Side-chain swaps in an antibody Fv designed against human Hook homolog 1

The starting design is an antibody Fv modelled against the calponin-homology domain of human Hook homolog 1. Every structure and binding effect described here is calculated, and none is measured. Residues are numbered sequentially along each chain, without an antibody numbering scheme.

Target sequence: LPLCDSLMIWLQTFNTASPCQDVKQLTSGVAMAQVLHQIDAAWFNESWLSRIKEDVGDNWRIKASNVKKVLQGIMSYYHEFLGQQISEALIPDLNQITECSDPVELGRLLQLILGCA

Starting design: VH: QVELVQSGAEVKKPGESLKISCKGSGYTLKNVYIGWVRQAPGKGLEWMGEIDMEKGTAEYSPSFQGQVTISADKSISTAYLQWSSLKASDTAMYYCARRDYFSLSAEYWGQGTLVTVSS VL: DIALTQPASVSGSPGQSITISCTGTSSVNIKNLFVSWYQQHPGKAPKLMIYEDDLRSSGVSNRFSGSKSGNTASLTISGLQAEDEADYYCSSYLGKDTGTVFGGGTKLTVL

A model of the two together, with the target as the first chain:
Amino acid sequence: LPLCDSLMIWLQTFNTASPCQDVKQLTSGVAMAQVLHQIDAAWFNESWLSRIKEDVGDNWRIKASNVKKVLQGIMSYYHEFLGQQISEALIPDLNQITECSDPVELGRLLQLILGCA
Amino acid sequence: QVELVQSGAEVKKPGESLKISCKGSGYTLKNVYIGWVRQAPGKGLEWMGEIDMEKGTAEYSPSFQGQVTISADKSISTAYLQWSSLKASDTAMYYCARRDYFSLSAEYWGQGTLVTVSS
Amino acid sequence: DIALTQPASVSGSPGQSITISCTGTSSVNIKNLFVSWYQQHPGKAPKLMIYEDDLRSSGVSNRFSGSKSGNTASLTISGLQAEDEADYYCSSYLGKDTGTVFGGGTKLTVL
């Protein structure tokens, strides 16, 4: 399986309210944020989750804002909780996720989420 | 240190063409959008459209689609707003503003370019 | 056809608090969108004050606060000062078919 598809199967083992059945459904960032909340609710708490806008439709700019917050949360978690730095080369190109539904860049983001688990 | 410097005021007659500029400094072009905002004398702000400075692709407000052209020269970090045939109703202050791809708001603004169109 | 409705003017005395509203029209729902607020003094470019409904832009006094409830966003200025006298605009991105819109603007007078 492509990396993105394998990581999506893993993501689907969480019980999220937002759908995560395909790449396009994940581009809103909502399901990924809900997974992070389940992984560590003390760090990815209700206040953090409340900044993620649900029900965004095809509003690409709100999707971009959501996905950026997801990445920022992950980077803070690695640095401040796990004591790790994420290499610049491992940071996904978020506009390819939100604008193009790029499964390669989404897979890279999902890999970072797996690292939080 | 982000700075947007716009070209100077213009006085034009109806039917003339015009191209005004917005030169940016203090940032790289990745994920940068330059938008154009119109403000007619004594009136409010109107978003006209914006351009992806890296890709050169522009998006327009429905109200301004086909009325103006937004373009860029990324080699000099400059965005442009252009009319092929000015109307008296184009008299306004025109601002450029910078937003990040991931933001829905513009934090940095140019000083404005006053365009006056009268016979 | 204005997508975001603001009062044309508000006034207050130095030291008071005032609130400026921004409401989506019947065809515009801002509940699940982000609202920004801009201040504009005469002859000057707009300045971003509040983004994402309630976050202050860098360097903006904590006297400025934003909130949103349902289809109405609010900008509140506490401890009103003379330099707060300006025009205030709310703004939101409504989606690719409409783009960004500004409210009609509110002139704040400090008496």
């Amino acid at each position: 399986l492509p990396l993105c598809d394998s990581l999506m199967i893993w993501l689907q083992t969480f019980n999220t309210a937002s759908p995560c059945q395909d790449v396009k459904q994940l581009t809103s960032g909502v399901a990924m944020a809900q997974v992070l909340h389940q992984i560590d609710a003390a760090w990815f708490n209700e206040s953090w989750l409340s900044r993620i806008k649900e029900d965004v439709g095809d509003n690409w700019r709100i999707k971009a804002s959501n996905v950026k917050k997801v990445l920022q949360g992950i980077m803070s978690y690695y640095h401040e909780f796990l004591g790790q730095q994420i290499s610049e080369a491992l940071i996904p190109d978020l506009n390819q996720i939100t604008e193009c539904s790029d499964p390669v860049e989404l897979g890279r983001l999902l890999q970072l989420i797996l690292g939080c688990a | 240190q982000v700075e947007l410097v716009q070209s100077g005021a213009e006085v034009k007659k109806p039917g003339e063409s015009l191209k005004i500029s917005c030169k940016g400094s203090g940032y790289t072009l990745k994920n940068v959008y330059i938008g154009w905002v119109r403000q007619a004398p004594g009136k409010g702000l109107e978003w006209m459209g914006e351009i992806d400075m890296e890709k050169g692709t522009a998006e327009y407000s429905p109200s301004f689609q086909g009325q103006v052209t937004i373009s860029a020269d990324k080699s000099i970090s400059t965005a442009y707003l252009q009319w092929s045939s000015l109307k008296a109703s184009d008299t306004a202050m025109y601002y450029c503003a910078r937003r990040d791809y991931f933001s829905l708001s513009a934090e940095y603004w140019g000083q404005g370019t006053l365009v006056t169109v009268s016979s | 056809d204005i997508a975001l409705t603001q009062p044309a003017s508000v006034s207050g005395s130095p030291g008071q608090s005032i609130t400026i509203s921004c409401t989506g029209t019947s065809s515009v729902n801002i509940k699940n969108l982000f609202v920004s607020w801009y201040q504009q003094h005469p002859g000057k470019a707009p300045k971003l004050m509040i983004y994402e409904d309630d976050l202050r832009s860098s360097g903006v006094s904590n006297r400025f606060s934003g909130s949103k409830s349902g289809n109405t966003a609010s900008l509140t200025i506490s401890g009103l000062q003379a330099e707060d006298e300006a025009d205030y605009y709310c703004s939101s991105y409504l989606g690719k078919d409409t783009g960004t819109v500004f409210g009609g603007g509110t002139k704040l007078t400090v008496l």

The Fv sits on a largely helical surface rich in positive charge. Target Arg61 is surrounded by heavy-chain Glu50, Arg99 and Leu104 and light-chain Tyr93 and Thr100. Light-chain Glu52, Asp53 and Asp54 form an acidic strip opposite target Arg51, Lys53 and Lys69. In the third heavy-chain loop, Tyr101 lies against target Ala64, Asn95 and Glu99, and its neighbour Phe102 against target Ala64, Lys68 and Leu94. Each mutant is built from and compared with the working design, meaning the best so far.

1. Heavy-chain R99H + light-chain E52Q + light-chain D53Y underperforms badly in silico. The light-chain swaps remove the charges that pair Glu52 with target Arg51 and Lys69, and Asp53 with target Lys53. Losing these salt bridges is a plausible cause, but the mutant cannot be placed reliably on the target, and the histidine may share the blame.

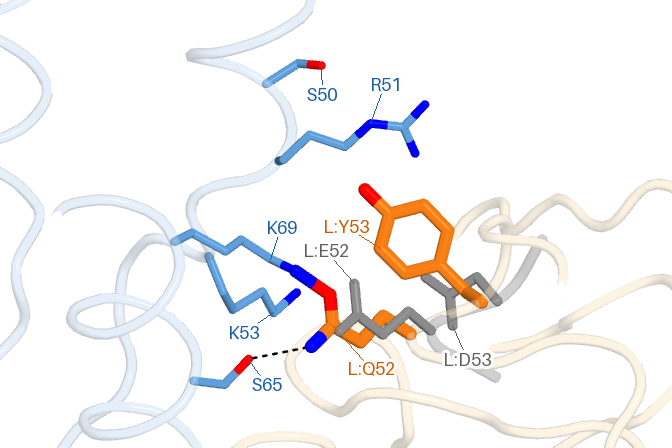
Light-chain E52Q + D53Y near target Arg51, Lys53 and Lys69, with old side chains gray, new ones orange and target residues blue. These views use one predicted model apiece and draw its polar contacts as dashes; the description keeps to bonds found in a majority of the models.

2. Heavy-chain R99D + light-chain L55E + light-chain L94K comes out behind in the prediction. The aspartate turns a like-charge approach to target Arg61 into a salt bridge, the glutamate keeps leucine's packing on target Arg51 while adding another bridge, and light-chain Lys94 gains a backbone hydrogen bond with target Asn59. These attractive contacts do not explain the decline, though the packing of heavy-chain Arg99 against target Arg61 is gone.

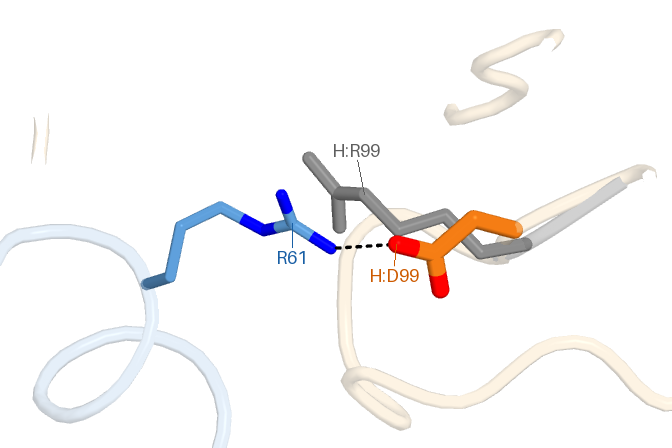
Heavy-chain R99D beside target Arg61.

3. With heavy-chain R99D + light-chain L33W + light-chain Y93E, predicted affinity decreases sharply. Light-chain Leu33 originally rests on target Ile62, and light-chain Tyr93 on target Asn59 and Arg61. No dependable complex emerges, so it is only an inference that tryptophan is too bulky or that glutamate substitutes poorly for an aromatic face.

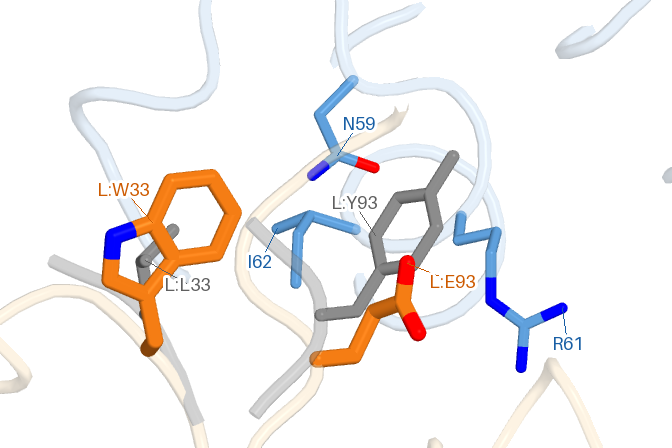
Light-chain L33W + Y93E with target Asn59, Arg61 and Ile62.

4. Heavy-chain D100H + heavy-chain Y101R + light-chain S57P is inferior by the score. The arginine trades tyrosine's contact with target Ala64 for one with target Trp60, keeps the hydrogen bond to target Thr98, and adds a hydrogen bond to target Asn95 and a salt bridge to target Glu99. The other two positions have no stable target contact before or after, so the interface leaves the loss unexplained.

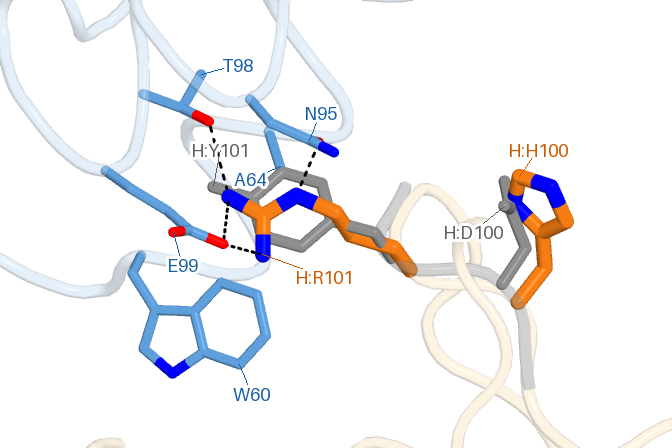
Heavy-chain Y101R + D100H with target Trp60, Asn95, Thr98 and Glu99.

5. Computed binding goes down with heavy-chain Y101V + light-chain K31L + light-chain F34D. Valine touches target Trp60 but gives up tyrosine's contacts, including the hydrogen bond to target Thr98, and heavy-chain Arg99 stops packing against target Arg61. Light-chain Leu31 loses lysine's glancing contact with target Lys53, while light-chain Asp34 replaces ring packing on that residue with a salt bridge. The new charge pair apparently cannot repay the lost surface.

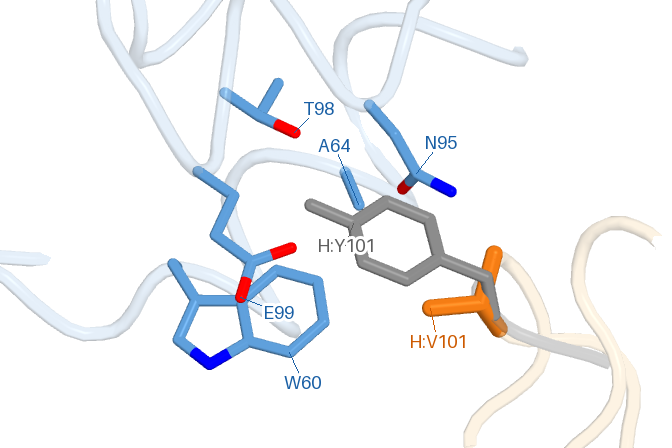
Heavy-chain Y101V among target Trp60, Ala64, Asn95, Thr98 and Glu99.

6. Heavy-chain L104D + light-chain L55D + light-chain Y93E falls far behind in the prediction. The original side chains all lie against target arginines, light-chain Leu55 on Arg51 and the other two on Arg61. With acids in their place, the binding geometry is uncertain. Arginine offers a hydrocarbon stem and a flat face as well as a charge, and covering these may matter more here than adding carboxylates.

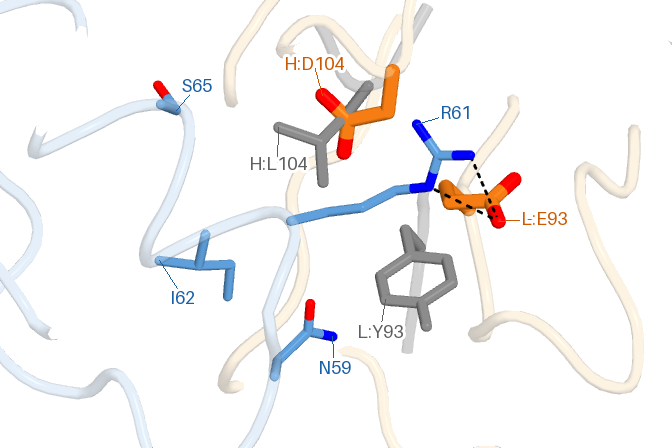
Light-chain Y93E + heavy-chain L104D around target Asn59, Arg61 and Ile62.

7. Heavy-chain V32T + heavy-chain Y101R + light-chain N32G outperforms the start in silico and becomes the working design. Heavy-chain Arg101 lies against target Trp60 and Asn95, hydrogen-bonds to the latter and forms a salt bridge with target Glu99, which tyrosine cannot do. Heavy-chain Tyr33 and light-chain Tyr93 also engage target Trp60. The threonine, like the valine before it, has no steady target contact, and the glycine drops asparagine's faint contacts except with target Lys53. Since mutant 4 also carries Y101R, the accompanying swaps evidently matter, and arginine alone cannot take the credit.

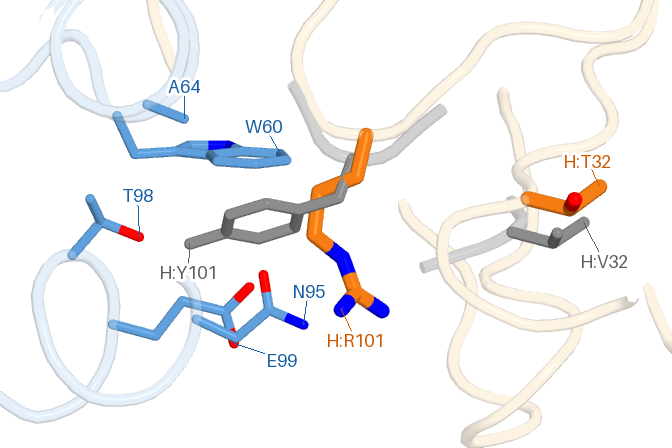
Heavy-chain Y101R + V32T with target Trp60, Asn95 and Glu99.

8. Light-chain L33I + D54P is far inferior by the score. The leucine only grazes the target in the working design, whereas the aspartate forms a salt bridge with target Arg51. Proline removes that charge and restricts the backbone, making it the likelier cause, although the swaps are not separated and there is no trustworthy structure to inspect.

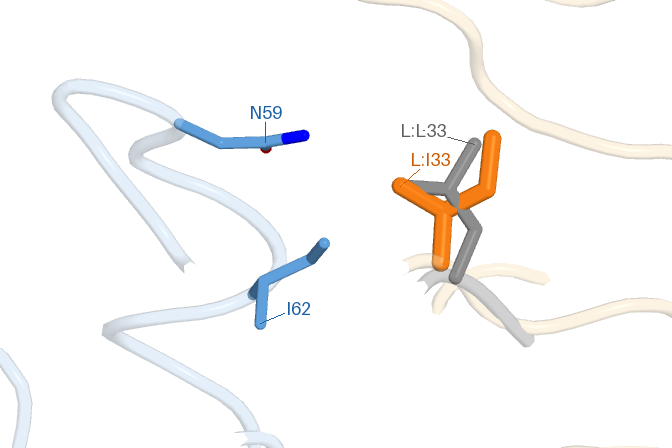
Light-chain L33I near target Asn59 and Ile62.

9. Predicted affinity decreases steeply for heavy-chain R99Y + R101S + F102S. The mutant has no well-defined position on the target. Serine is probably too short to replace either heavy-chain Arg101, which reaches target Trp60, Asn95 and Glu99, or heavy-chain Phe102, which covers target Ala64, Lys68 and Leu94. The tyrosine's share is unknown.

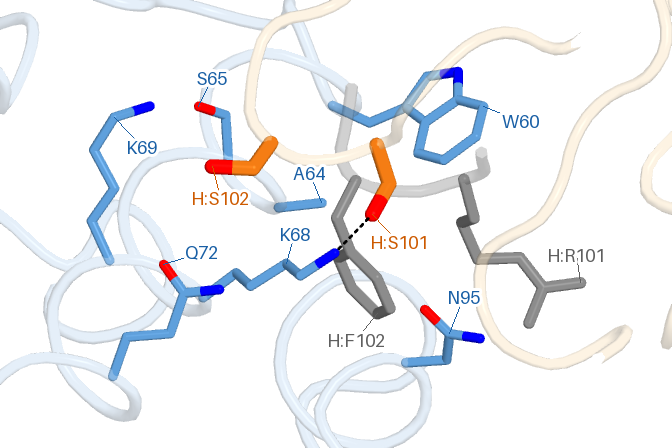
Heavy-chain F102S + R101S with target Trp60, Ala64, Lys68 and Asn95.

10. Heavy-chain R101V + light-chain K31Q + light-chain T100D underperforms by a wide margin in silico. Valine keeps contact with target Trp60 but loses target Asn95 and Glu99, and as in mutant 5, heavy-chain Arg99 no longer packs against target Arg61. The glutamine has no steady partner. Salt bridges appear between light-chain Asp100 and target Arg61, replacing a hydrogen bond, and between heavy-chain Lys30 and target Asp93. Again, new charge pairs seem unable to offset a short side chain at heavy-chain position 101.

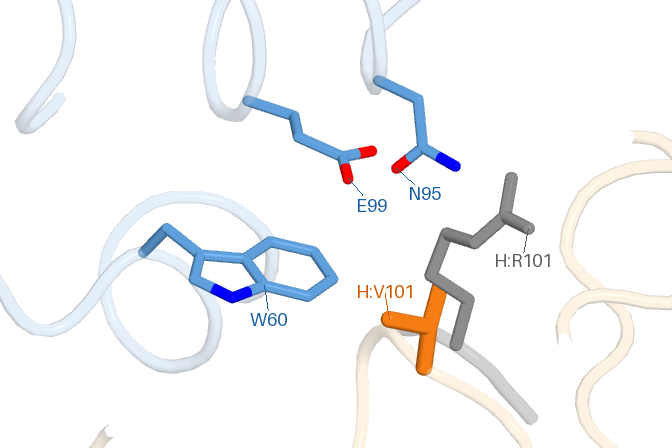
Heavy-chain R101V with target Trp60, Asn95 and Glu99.

11. Computed binding goes up with heavy-chain S103A + S105E, and both swaps join the working design. Neither position makes a lasting target contact before or after, so contacts do not explain the gain. An effect on loop shape, or a longer-range attraction between glutamate and the basic surface, is possible but unproven.

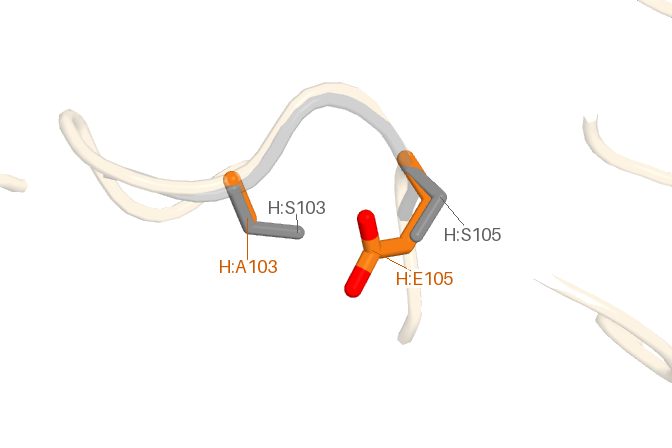
Heavy-chain S103A + S105E, with no target residue close enough to be drawn.

12. Heavy-chain D52N + R99L comes out far behind in the prediction. The swaps remove two apparent repulsions, heavy-chain Asp52 near target Glu99 and heavy-chain Arg99 near target Arg61. Yet leucine hardly reaches target Arg61, which also loses its hydrogen bond with light-chain Thr100. Two arginines can pack together when nearby acids offset their charge, and heavy-chain Glu50 may serve that role here.

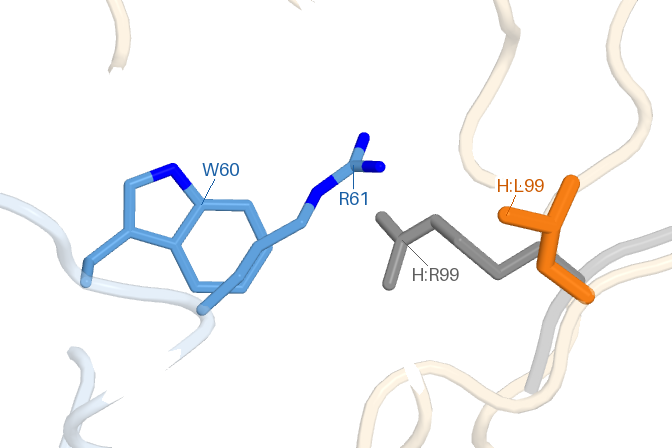
Heavy-chain R99L beside target Trp60 and Arg61.

13. With heavy-chain D100E + A106R, computed binding goes down markedly. Neither original residue holds a target contact. The longer acid now reaches target Lys68, but the new arginine brings more positive charge close to target Arg61. Heavy-chain Tyr33 leaves target Trp60, and light-chain Thr100 loses its hydrogen bond to target Arg61, suggesting that the surrounding site is disturbed.

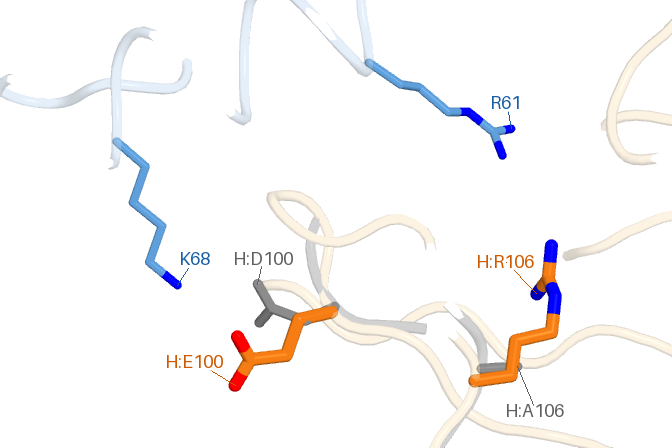
Heavy-chain D100E + A106R with target Arg61 and Lys68.

14. Heavy-chain D52N + heavy-chain R99L + light-chain S57P is greatly inferior by the score. None of the new side chains engages the target steadily, and target Arg61 again loses both its arginine packing partner and its hydrogen bond with light-chain Thr100. Adding the proline thus fails to rescue the swaps of mutant 12.

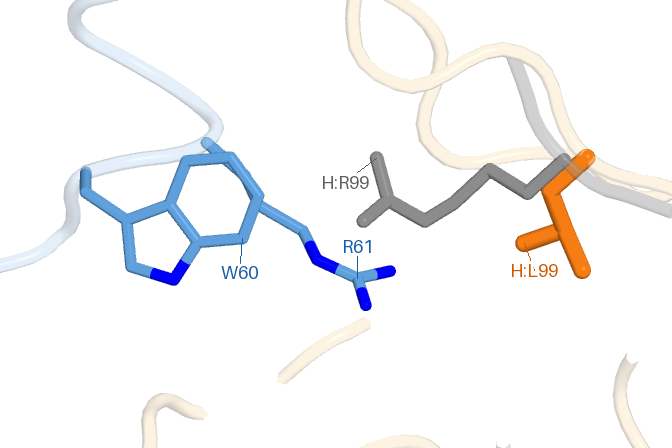
Heavy-chain R99L in this mutant, with target Trp60 and Arg61.

15. Heavy-chain D100E + L104P leaves predicted affinity about level, and the working design stands. Proline exchanges leucine's packing on target Arg61 and Ile62 for a backbone hydrogen bond with that arginine. Light-chain Phe34 and Tyr93 gain contacts, while a salt bridge that the working design makes between heavy-chain Glu59 and target Arg61 disappears, so gains and losses may cancel. Heavy-chain Glu100 has no steady partner here, and its apparent tolerance points toward A106R as the trouble in mutant 13.

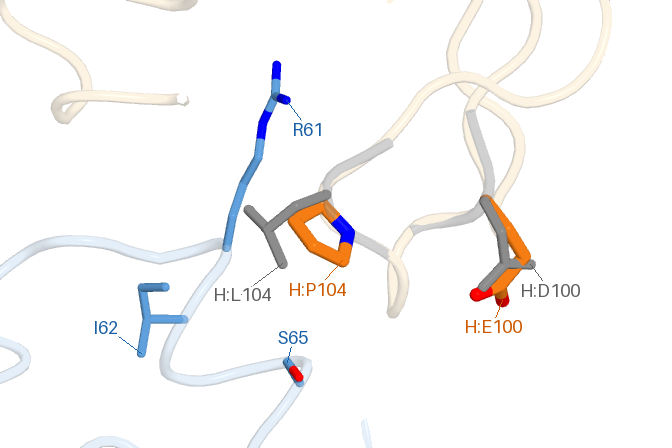
Heavy-chain L104P + D100E with target Arg61, Ile62 and Ser65.

16. Heavy-chain R99S + light-chain G32D + light-chain F34R underperforms in silico. Light-chain Arg34 preserves phenylalanine's packing on target Lys53 and Ile62 and adds hydrogen bonds to target Ser65, Asn66 and the Arg51 backbone. However, light-chain Asp32 presses against the like-charged target Asp55, and the serine only brushes target Arg61, which loses its links to heavy-chain Glu59 and light-chain Thr100. These costs appear to outweigh the new bonds.

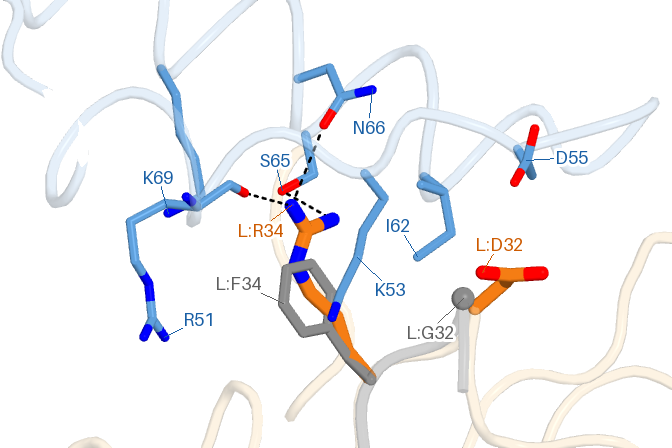
Light-chain F34R + G32D with target Arg51, Lys53, Asp55, Ile62, Ser65 and Asn66.

17. Predicted affinity decreases with heavy-chain L29V + R99L. Heavy-chain position 29 has no steady target contact in either form. Heavy-chain Leu99 scarcely meets target Arg61, and the salt bridge from heavy-chain Glu59 is lost, although packing grows on target Trp60 and Ser65. The result again suggests that leucine cannot fill the arginine's role.

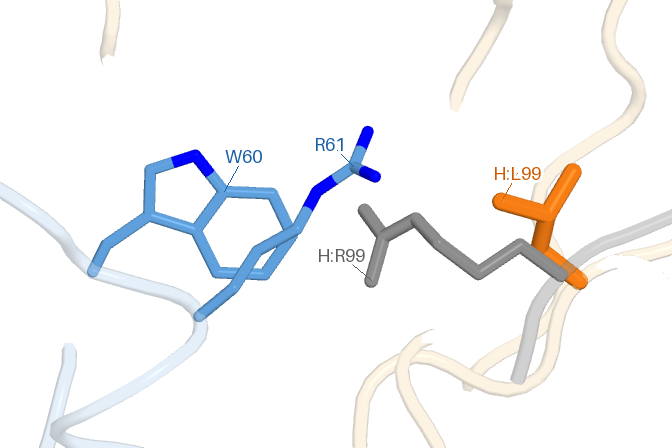
Heavy-chain R99L shown against target Trp60 and Arg61.

The best design overall is mutant 11, carrying heavy-chain V32T + Y101R + S103A + S105E and light-chain N32G. It comes out ahead of the start in the prediction, and its interface is modelled with moderate confidence.

Final design: VH: QVELVQSGAEVKKPGESLKISCKGSGYTLKNTYIGWVRQAPGKGLEWMGEIDMEKGTAEYSPSFQGQVTISADKSISTAYLQWSSLKASDTAMYYCARRDRFALEAEYWGQGTLVTVSS VL: DIALTQPASVSGSPGQSITISCTGTSSVNIKGLFVSWYQQHPGKAPKLMIYEDDLRSSGVSNRFSGSKSGNTASLTISGLQAEDEADYYCSSYLGKDTGTVFGGGTKLTVL

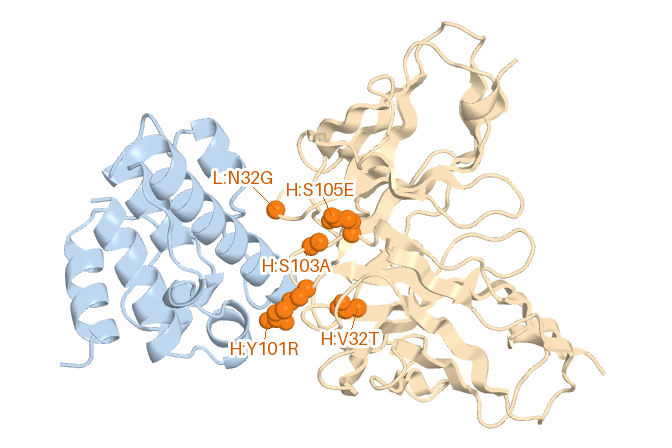
The final complex, with the target pale blue, the binder pale orange and side chains that differ from the start as orange spheres.

The predictions favor a binder that surrounds target Arg61 with mixed chemistry: acids at heavy-chain positions 50 and 59, packing from heavy-chain Arg99 and Leu104 and light-chain Tyr93, and a hydrogen bond from light-chain Thr100. Every mutant that replaces heavy-chain Arg99 falls behind, although none changes it alone. Proline appears tolerable at heavy-chain position 104.

Heavy-chain position 101 seems to need a long side chain able to hydrogen-bond, with arginine spanning target Trp60, Asn95, Thr98 and Glu99 in the best design. Beside it, heavy-chain Phe102 supplies an aromatic ring for target Ala64, Lys68 and Leu94. The predictions also favor keeping the light-chain acids at positions 52 to 54 opposite target Arg51, Lys53 and Lys69, and they can reward swaps outside direct contact. They disfavor shrinking heavy-chain positions 101 and 102, crowding target Arg61 with further positive charge, and exchanging packing residues for acids simply because the target surface is basic.